# A helical minibinder against a MarR-family transcriptional regulator

Target, a DNA-binding MarR-family regulator from Actinomycetes: MVEQWRHERPDLDPSSMAVFARLTRAHLAASRAIAATLGRHGLNRGEFDVLASLRRSSAPYRLSPGDLARALVLSPAAMTNRLQRLEERGLVVRRPDPADGRFGVVELSGQGRALVDAAVTDHVATLDRLLDDVPEADRAGFTDVLAAVERTATGPE

Starting binder: SDAFTRQSLADMKNYFEATLQDIYDDYDGDDLENDEQVKADYEADLQAAQDQYNYNLMFILDFR

Here is the predicted structure of the unmutated complex.
Amino acid sequence: MVEQWRHERPDLDPSSMAVFARLTRAHLAASRAIAATLGRHGLNRGEFDVLASLRRSSAPYRLSPGDLARALVLSPAAMTNRLQRLEERGLVVRRPDPADGRFGVVELSGQGRALVDAAVTDHVATLDRLLDDVPEADRAGFTDVLAAVERTATGPE
Amino acid sequence: SDAFTRQSLADMKNYFEATLQDIYDDYDGDDLENDEQVKADYEADLQAAQDQYNYNLMFILDFR
């Protein structure tokens, strides 16, 4: 990988490639661990995202389908189908919205709340475990490095 | 190094397949042949998943 580039183009410093290769590999490994945790609760990431969004919205845990689609950056059609699947599993219910007679709101069911509370507990524990070997003093610096890369990539052009 | 690369490729393939399955589930039962906007949204989601796969592959396998 990096060693091959050092051989073929000794005029270049390929160390930047190694940084982004590590970022990609770490992201994929973390994603595998997160998916395994959510999978033990019978959830994929998209299902968890909906239930978690409702849970974070405070009691009575209601959001419009439009607000969910915007928050999760999902098309209206995809959100409608995701909500239908969650409703069929008894995890959400549809309620009339007195302010909007056309669309209603989505509410977390009692079963959905119990499931997402258990899943979010395990999700946080998984994230904590992934950081076990990262000293607390290094975590803010790591976040700052990622933010700096994001800012540079967003540049004016 | 080779074992680490093999694990990263497996992780990438699993991540891509899970993403595709989520997209398939999100559009299951829709009339993709007769609703042009839904079809366009579906194809855009598939393209975004493919773009992410190509990005990950590039960094795992060296810059091709």
């Amino acid at each position: 990988m990096v060693e091959q580039w050092r051989h073929e183009r000794p005029d270049l410093d390929p160390s930047s490639m190694a940084v982004f290769a590590r970022l990609t590999r770490a992201h994929l490994a973390a994603s595998r661990a997160i998916a395994a945790t959510l999978g033990r609760h019978g959830l994929n990431r998209g299902e968890f995202d909906v239930l978690a969004s409702l849970r974070r919205s405070s009691a009575p845990y209601r959001l419009s389908p439009g607000d969910l689609a915007r928050a999760l950056v999902l098309s209206p059609a995809a959100m409608t189908n995701r909500l239908q699947r969650l409703e069929e599993r008894g995890l959400v219910v549809r309620r009339p919205d007195p302010a909007d007679g056309r669309f209603g709101v989505v509410e977390l069911s009692g079963q959905g709340r119990a499931l997402v509370d258990a899943a979010v507990t395990d999700h946080v524990a998984t994230l904590d475990r992934l950081l076990d070997d990262v000293p607390e003093a290094d975590r803010a610096g790591f976040t700052d490095v990622l933010a700096a890369v994001e800012r540079t990539a967003t540049g004016p052009e | 190094s080779d074992a680490f690369t093999r694990q990263s490729l497996a992780d990438m393939k699993n991540y891509f397949e899970a993403t595709l399955q989520d997209i398939y589930d999100d559009y299951d039962g829709d009339d993709l042949e007769n609703d042009e906007q839904v079809k366009a949204d579906y194809e855009a989601d598939l393209q975004a998943a493919q773009d992410q796969y190509n990005y990950n592959l590039m960094f795992i396998l060296d810059f091709r």

The binder's 64 residues form two helices joined by a loop. One end lies along the target helix spanning Met17 to Arg32, near the target's N-terminus. The middle passes target Asn44, and the other end meets a polar, positively charged patch from Ser75 to Arg85.

All structures and binding effects here come from computation, not measurement. Each variant is made from and compared with the parent, meaning the best design so far. Changes always refer to binder residues.

## The Met17–Arg32 helix and contacts beyond it

Phe4Met+Asp41Asn alters a ring that grazes target Arg25 and an acid that rests on target Ser75. With these changes, the parent is predicted to remain the better binder. The variant has no reliably modelled placement, and the two effects cannot be separated.

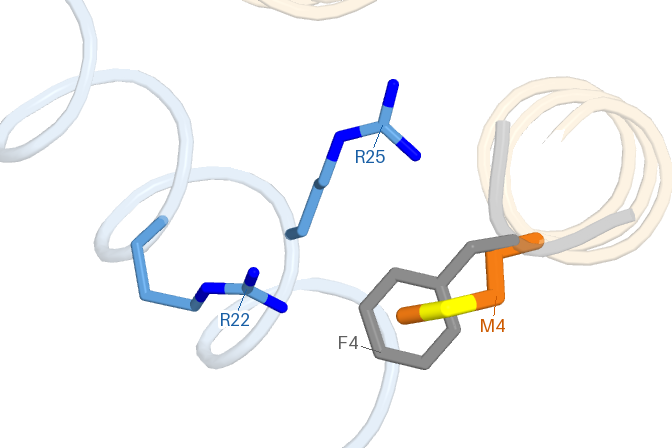
Phe4Met beside target Arg22 and Arg25, with the old side chain gray, the new one orange and target residues blue. Each close-up shows one of several predicted models, with close polar atoms joined by dashes; the description keeps to bonds found in a majority of the models.

Asn56Ile replaces an amide lying against target Thr24 and Leu28. Predicted engagement wanes, and no convincing complex emerges. Branched isoleucine may fit this spot less well than asparagine, despite the hydrophobic neighbour.

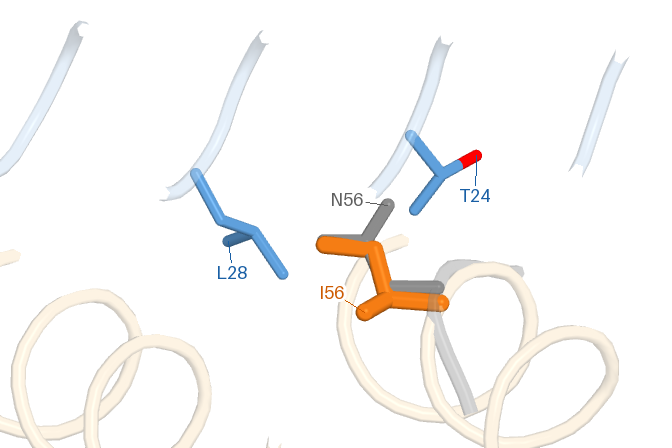
Asn56Ile with target Thr24 and Leu28.

Asp26Glu+Asn56Ser shortens that same side chain and lengthens an acid that forms salt bridges with target Arg82 and Arg85. Binding is expected to be looser than the parent's, and the placement is uncertain. Charge alone may not suffice at position 26, though Ser56 could equally be responsible.

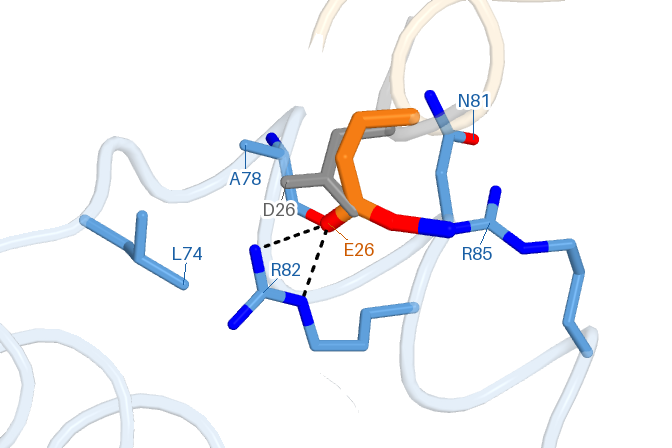
Asp26Glu among target Ala78, Asn81, Arg82 and Arg85.

Tyr15Phe removes the hydroxyl from a ring set against target Leu28 and Ser31. The parent keeps the predicted advantage. The hydroxyl seems useful on this partly polar surface, but there is no dependable model of the variant to show why.

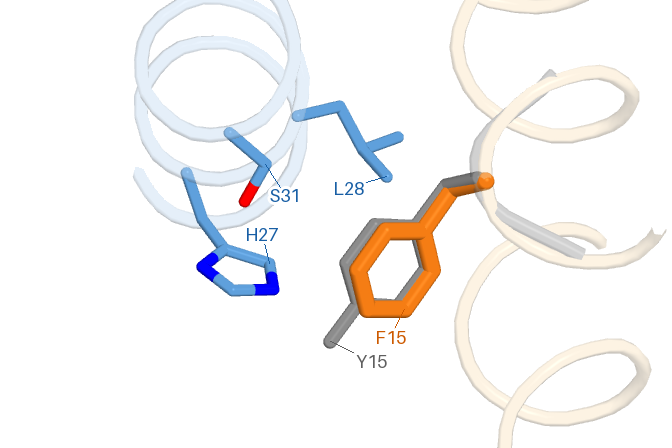
Tyr15Phe with target His27, Leu28 and Ser31.

Asp11Met+Phe63Tyr replaces an acid that touches target Leu28 and pairs with Arg32, and adds a hydroxyl to a ring against target Trp5 and Met17. Computed engagement weakens, leaving no clear bound arrangement. Either the lost salt bridge or added polarity at a hydrophobic contact could account for it.

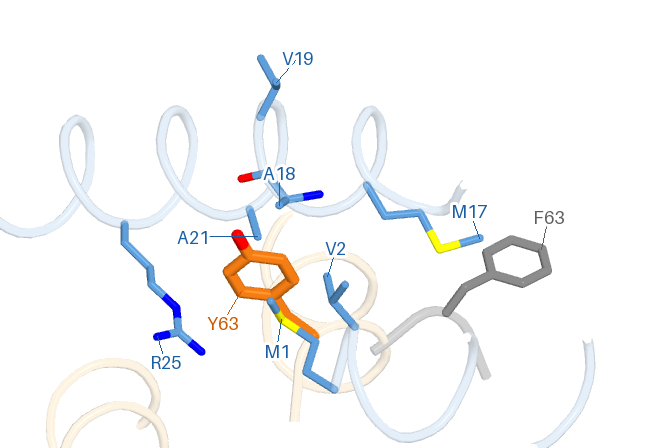
Phe63Tyr laid onto the parent's pose, near target Met1, Met17 and Ala21.

Gln7Glu+Phe59Ser changes a residue that brushes target Arg32 and a ring covering target Phe20, Ala21 and Thr24. Predicted binding is about the same, and the parent stays. Glu7 has no lasting contact, while Ser59 hydrogen-bonds to target Thr24 and binder Phe4 and Ile60 settle against target Arg25. These gains may offset losing the ring.

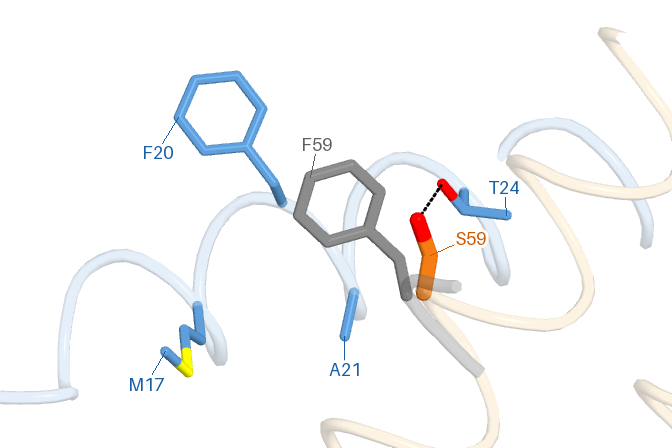
Phe59Ser with target Met17, Phe20, Ala21 and Thr24.

Ser8Trp+Asp25Ser enlarges a small residue against target Arg25 and removes an acid linked to target Arg85 by a backbone hydrogen bond. The parent is expected to bind better. The variant cannot be placed with confidence; crowding by tryptophan and loss of negative charge are both plausible causes.

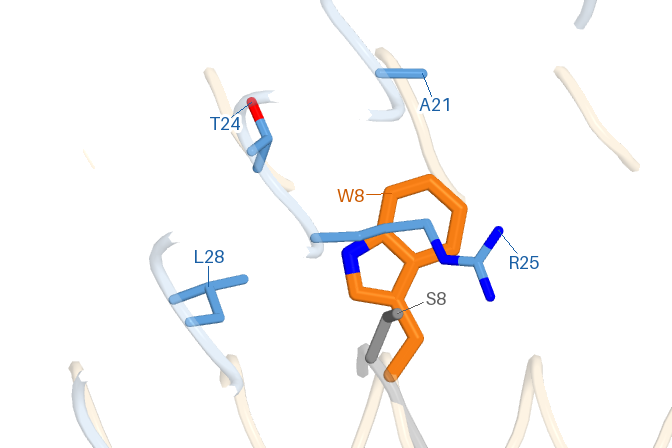
Ser8Trp with target Ala21, Thr24, Arg25 and Leu28.

## The Ser75–Arg85 patch and the binder's tail

Asp30Tyr replaces a loop residue that hydrogen-bonds to target Asn81. Predicted engagement intensifies greatly, and this variant becomes the parent. Tyr30 lies against target Ala77 and Asn81 and hydrogen-bonds to the Ala77 backbone, while binder Asp28 gains a backbone hydrogen bond to Asn81. Tyrosine probably anchors the loop by combining a broad contact surface with a polar tip.

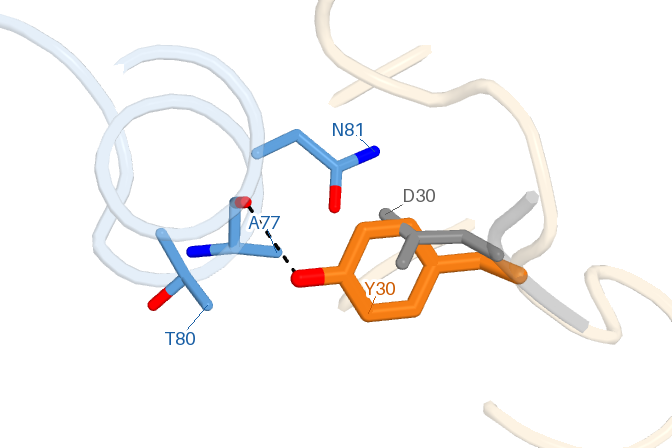
Asp30Tyr with target Ala77, Thr80 and Asn81.

Asp62Gln+Arg64Lys alters the tail, where Asp62 skims target Met1 and Gln4, and Arg64 skims Gln4. The prediction is roughly level with the parent, which stays. Gln62 grazes target Met1 and Met17, and Lys64 forms a backbone-to-backbone hydrogen bond with Met1. Binder Phe4 and Phe63 gain contacts with target Arg25 and Arg22 respectively. The contacts do not explain the lack of benefit.

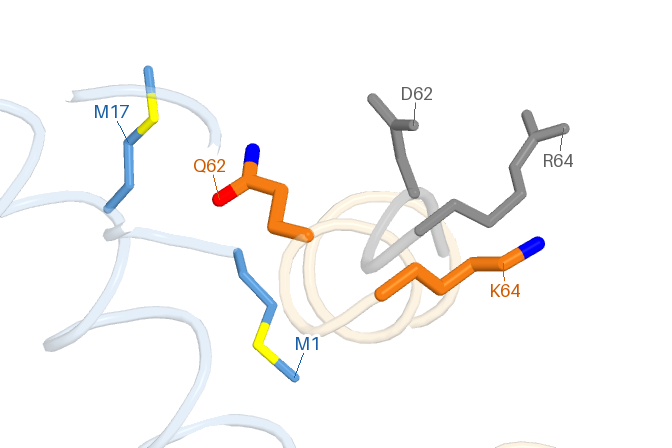
Asp62Gln+Arg64Lys near target Met1 and Met17, with the parent laid onto the variant's pose.

Asp25Phe puts a ring on the residue that shares a backbone hydrogen bond with target Arg85. The parent remains the better predicted binder. Phe25 keeps the bond and leans on Arg85, which suggests that a negative charge near this arginine is worth more than extra packing.

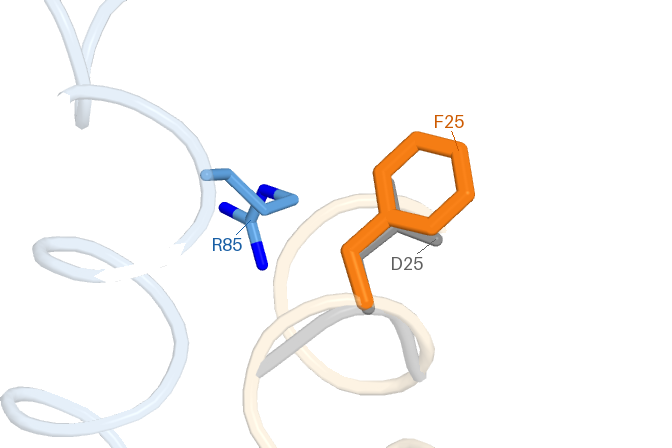
Asp25Phe beside target Arg85.

Asp26Tyr replaces the acid that pairs with target Arg82 and Arg85 and also contacts Ala78 and Asn81. Computed engagement falls sharply, with no trustworthy placement. A short acid probably suits this arginine pair, whereas tyrosine forfeits the salt bridges and adds bulk.

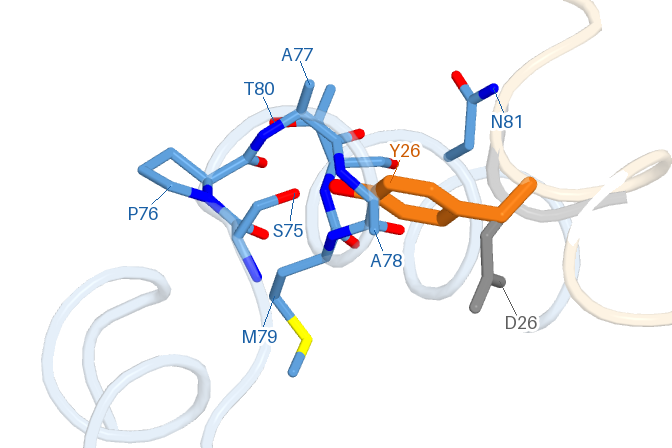
Asp26Tyr laid onto the parent's pose, beside target Ser75 through Asn81.

Asp62Leu makes the tail residue that skims target Met1 and Gln4 hydrophobic. Expected binding is hard to distinguish from the parent's, and the change is not kept. Leu62 reaches target Met17 and Ala21, but the tail may be too mobile for this to matter.

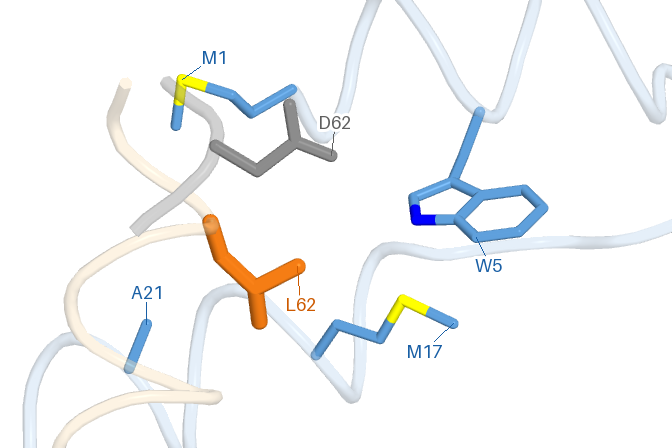
Asp62Leu near target Met1, Trp5, Met17 and Ala21, with the parent laid onto the variant's pose.

## The Phe20 surface, the Asn44 region and the interface edges

Phe59Met+Leu61Arg replaces the ring on target Phe20, Ala21 and Thr24, along with a leucine that just reaches target Met1. The variant is predicted to outperform the parent and takes its place. Met59 rests on target Phe20 and Thr24, while Arg61 makes no persistent contact. Flexible methionine may fit this surface better, or arginine may suit an exposed position; neither is tested alone.

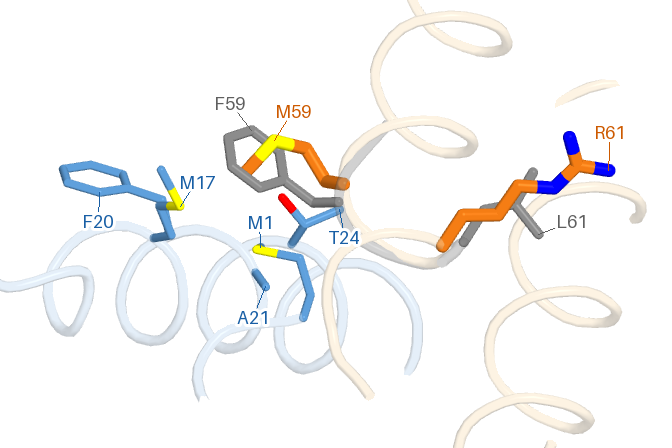
Phe59Met+Leu61Arg with target Met1, Phe20, Ala21 and Thr24.

Met12Ala+Asp22Glu trims a residue that grazes target Leu28 and extends an acid hydrogen-bonded to target Asn44. Modelled engagement strengthens, and both changes carry forward. Ala12 still grazes Leu28. Glu22 lies against target Asn44, forms a salt bridge with Arg45 and hydrogen-bonds to the Gly46 backbone, while binder Met59 picks up target Ala21. Glutamate's longer reach is a plausible reason, although Ala12 may also contribute.

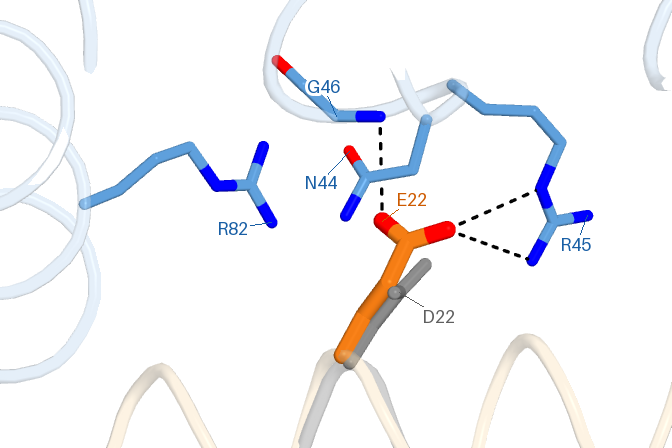
Asp22Glu with target Asn44, Arg45, Gly46 and Arg82.

Ala12Lys+Asp25Tyr changes the alanine near target Leu28 and the acid beside target Arg85. Binding is predicted to be far looser than the parent's, with no reliable complex. Both changes make the binder less negative against an arginine-rich site, which may explain the loss.

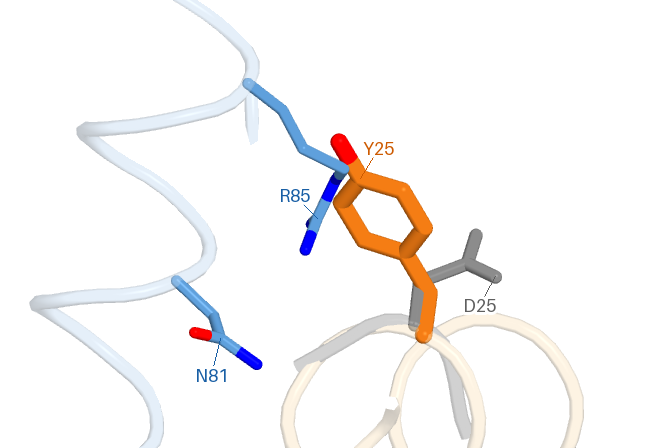
Asp25Tyr laid onto the parent's pose, beside target Asn81 and Arg85.

Asp62Trp puts a large ring on the tail residue that now rests on target Met1. The variant is expected to roughly match the parent, which stays. Trp62 contacts target Met17 instead, again suggesting that this position tolerates varied chemistry without rewarding it.

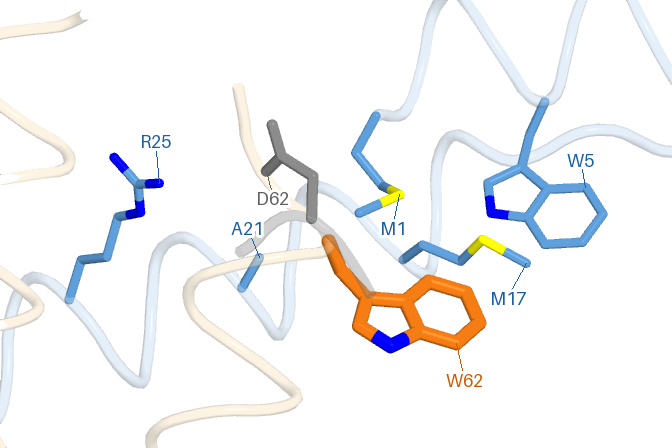
Asp62Trp near target Met1, Trp5, Met17 and Ala21.

## The whole interface

The best design carries Met12Ala+Asp22Glu+Asp30Tyr+Phe59Met+Leu61Arg and is predicted to bind far better than the starting binder.

Its sequence: SDAFTRQSLADAKNYFEATLQEIYDDYDGYDLENDEQVKADYEADLQAAQDQYNYNLMMIRDFR

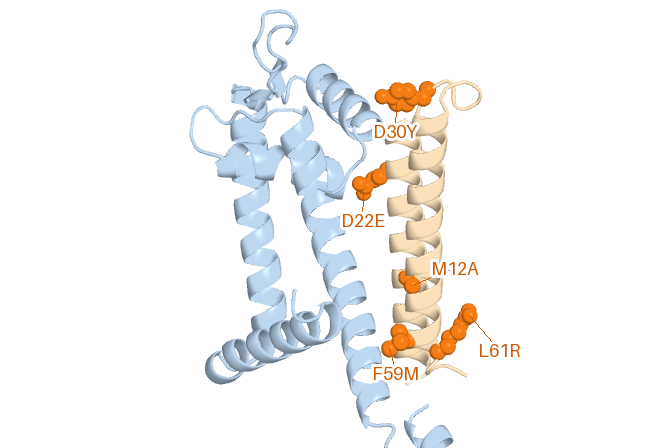
The final complex, with the target pale blue, the binder pale orange and side chains that differ from the start as orange spheres.

The predictions favor acids facing the target's arginines: aspartate at binder position 26 for Arg82 and Arg85, and at 25 beside Arg85. Paired changes also support, less directly, Glu22 for target Arg45 and Asp11 for target Arg32. The clearest single gain is tyrosine at binder position 30, which offers both packing and a hydrogen bond at target Ala77.

Along the target's Met17–Arg32 helix, the predictions favor keeping binder Tyr15 and Asn56, and probably a small residue at 8. Position 59 need not be aromatic, and methionine there does well alongside Arg61. Position 62 gains nothing evident from glutamine, leucine or tryptophan. The main thing to avoid is trading the acids at 25 and 26 for aromatic rings, even though the same kind of swap is strongly favored at 30.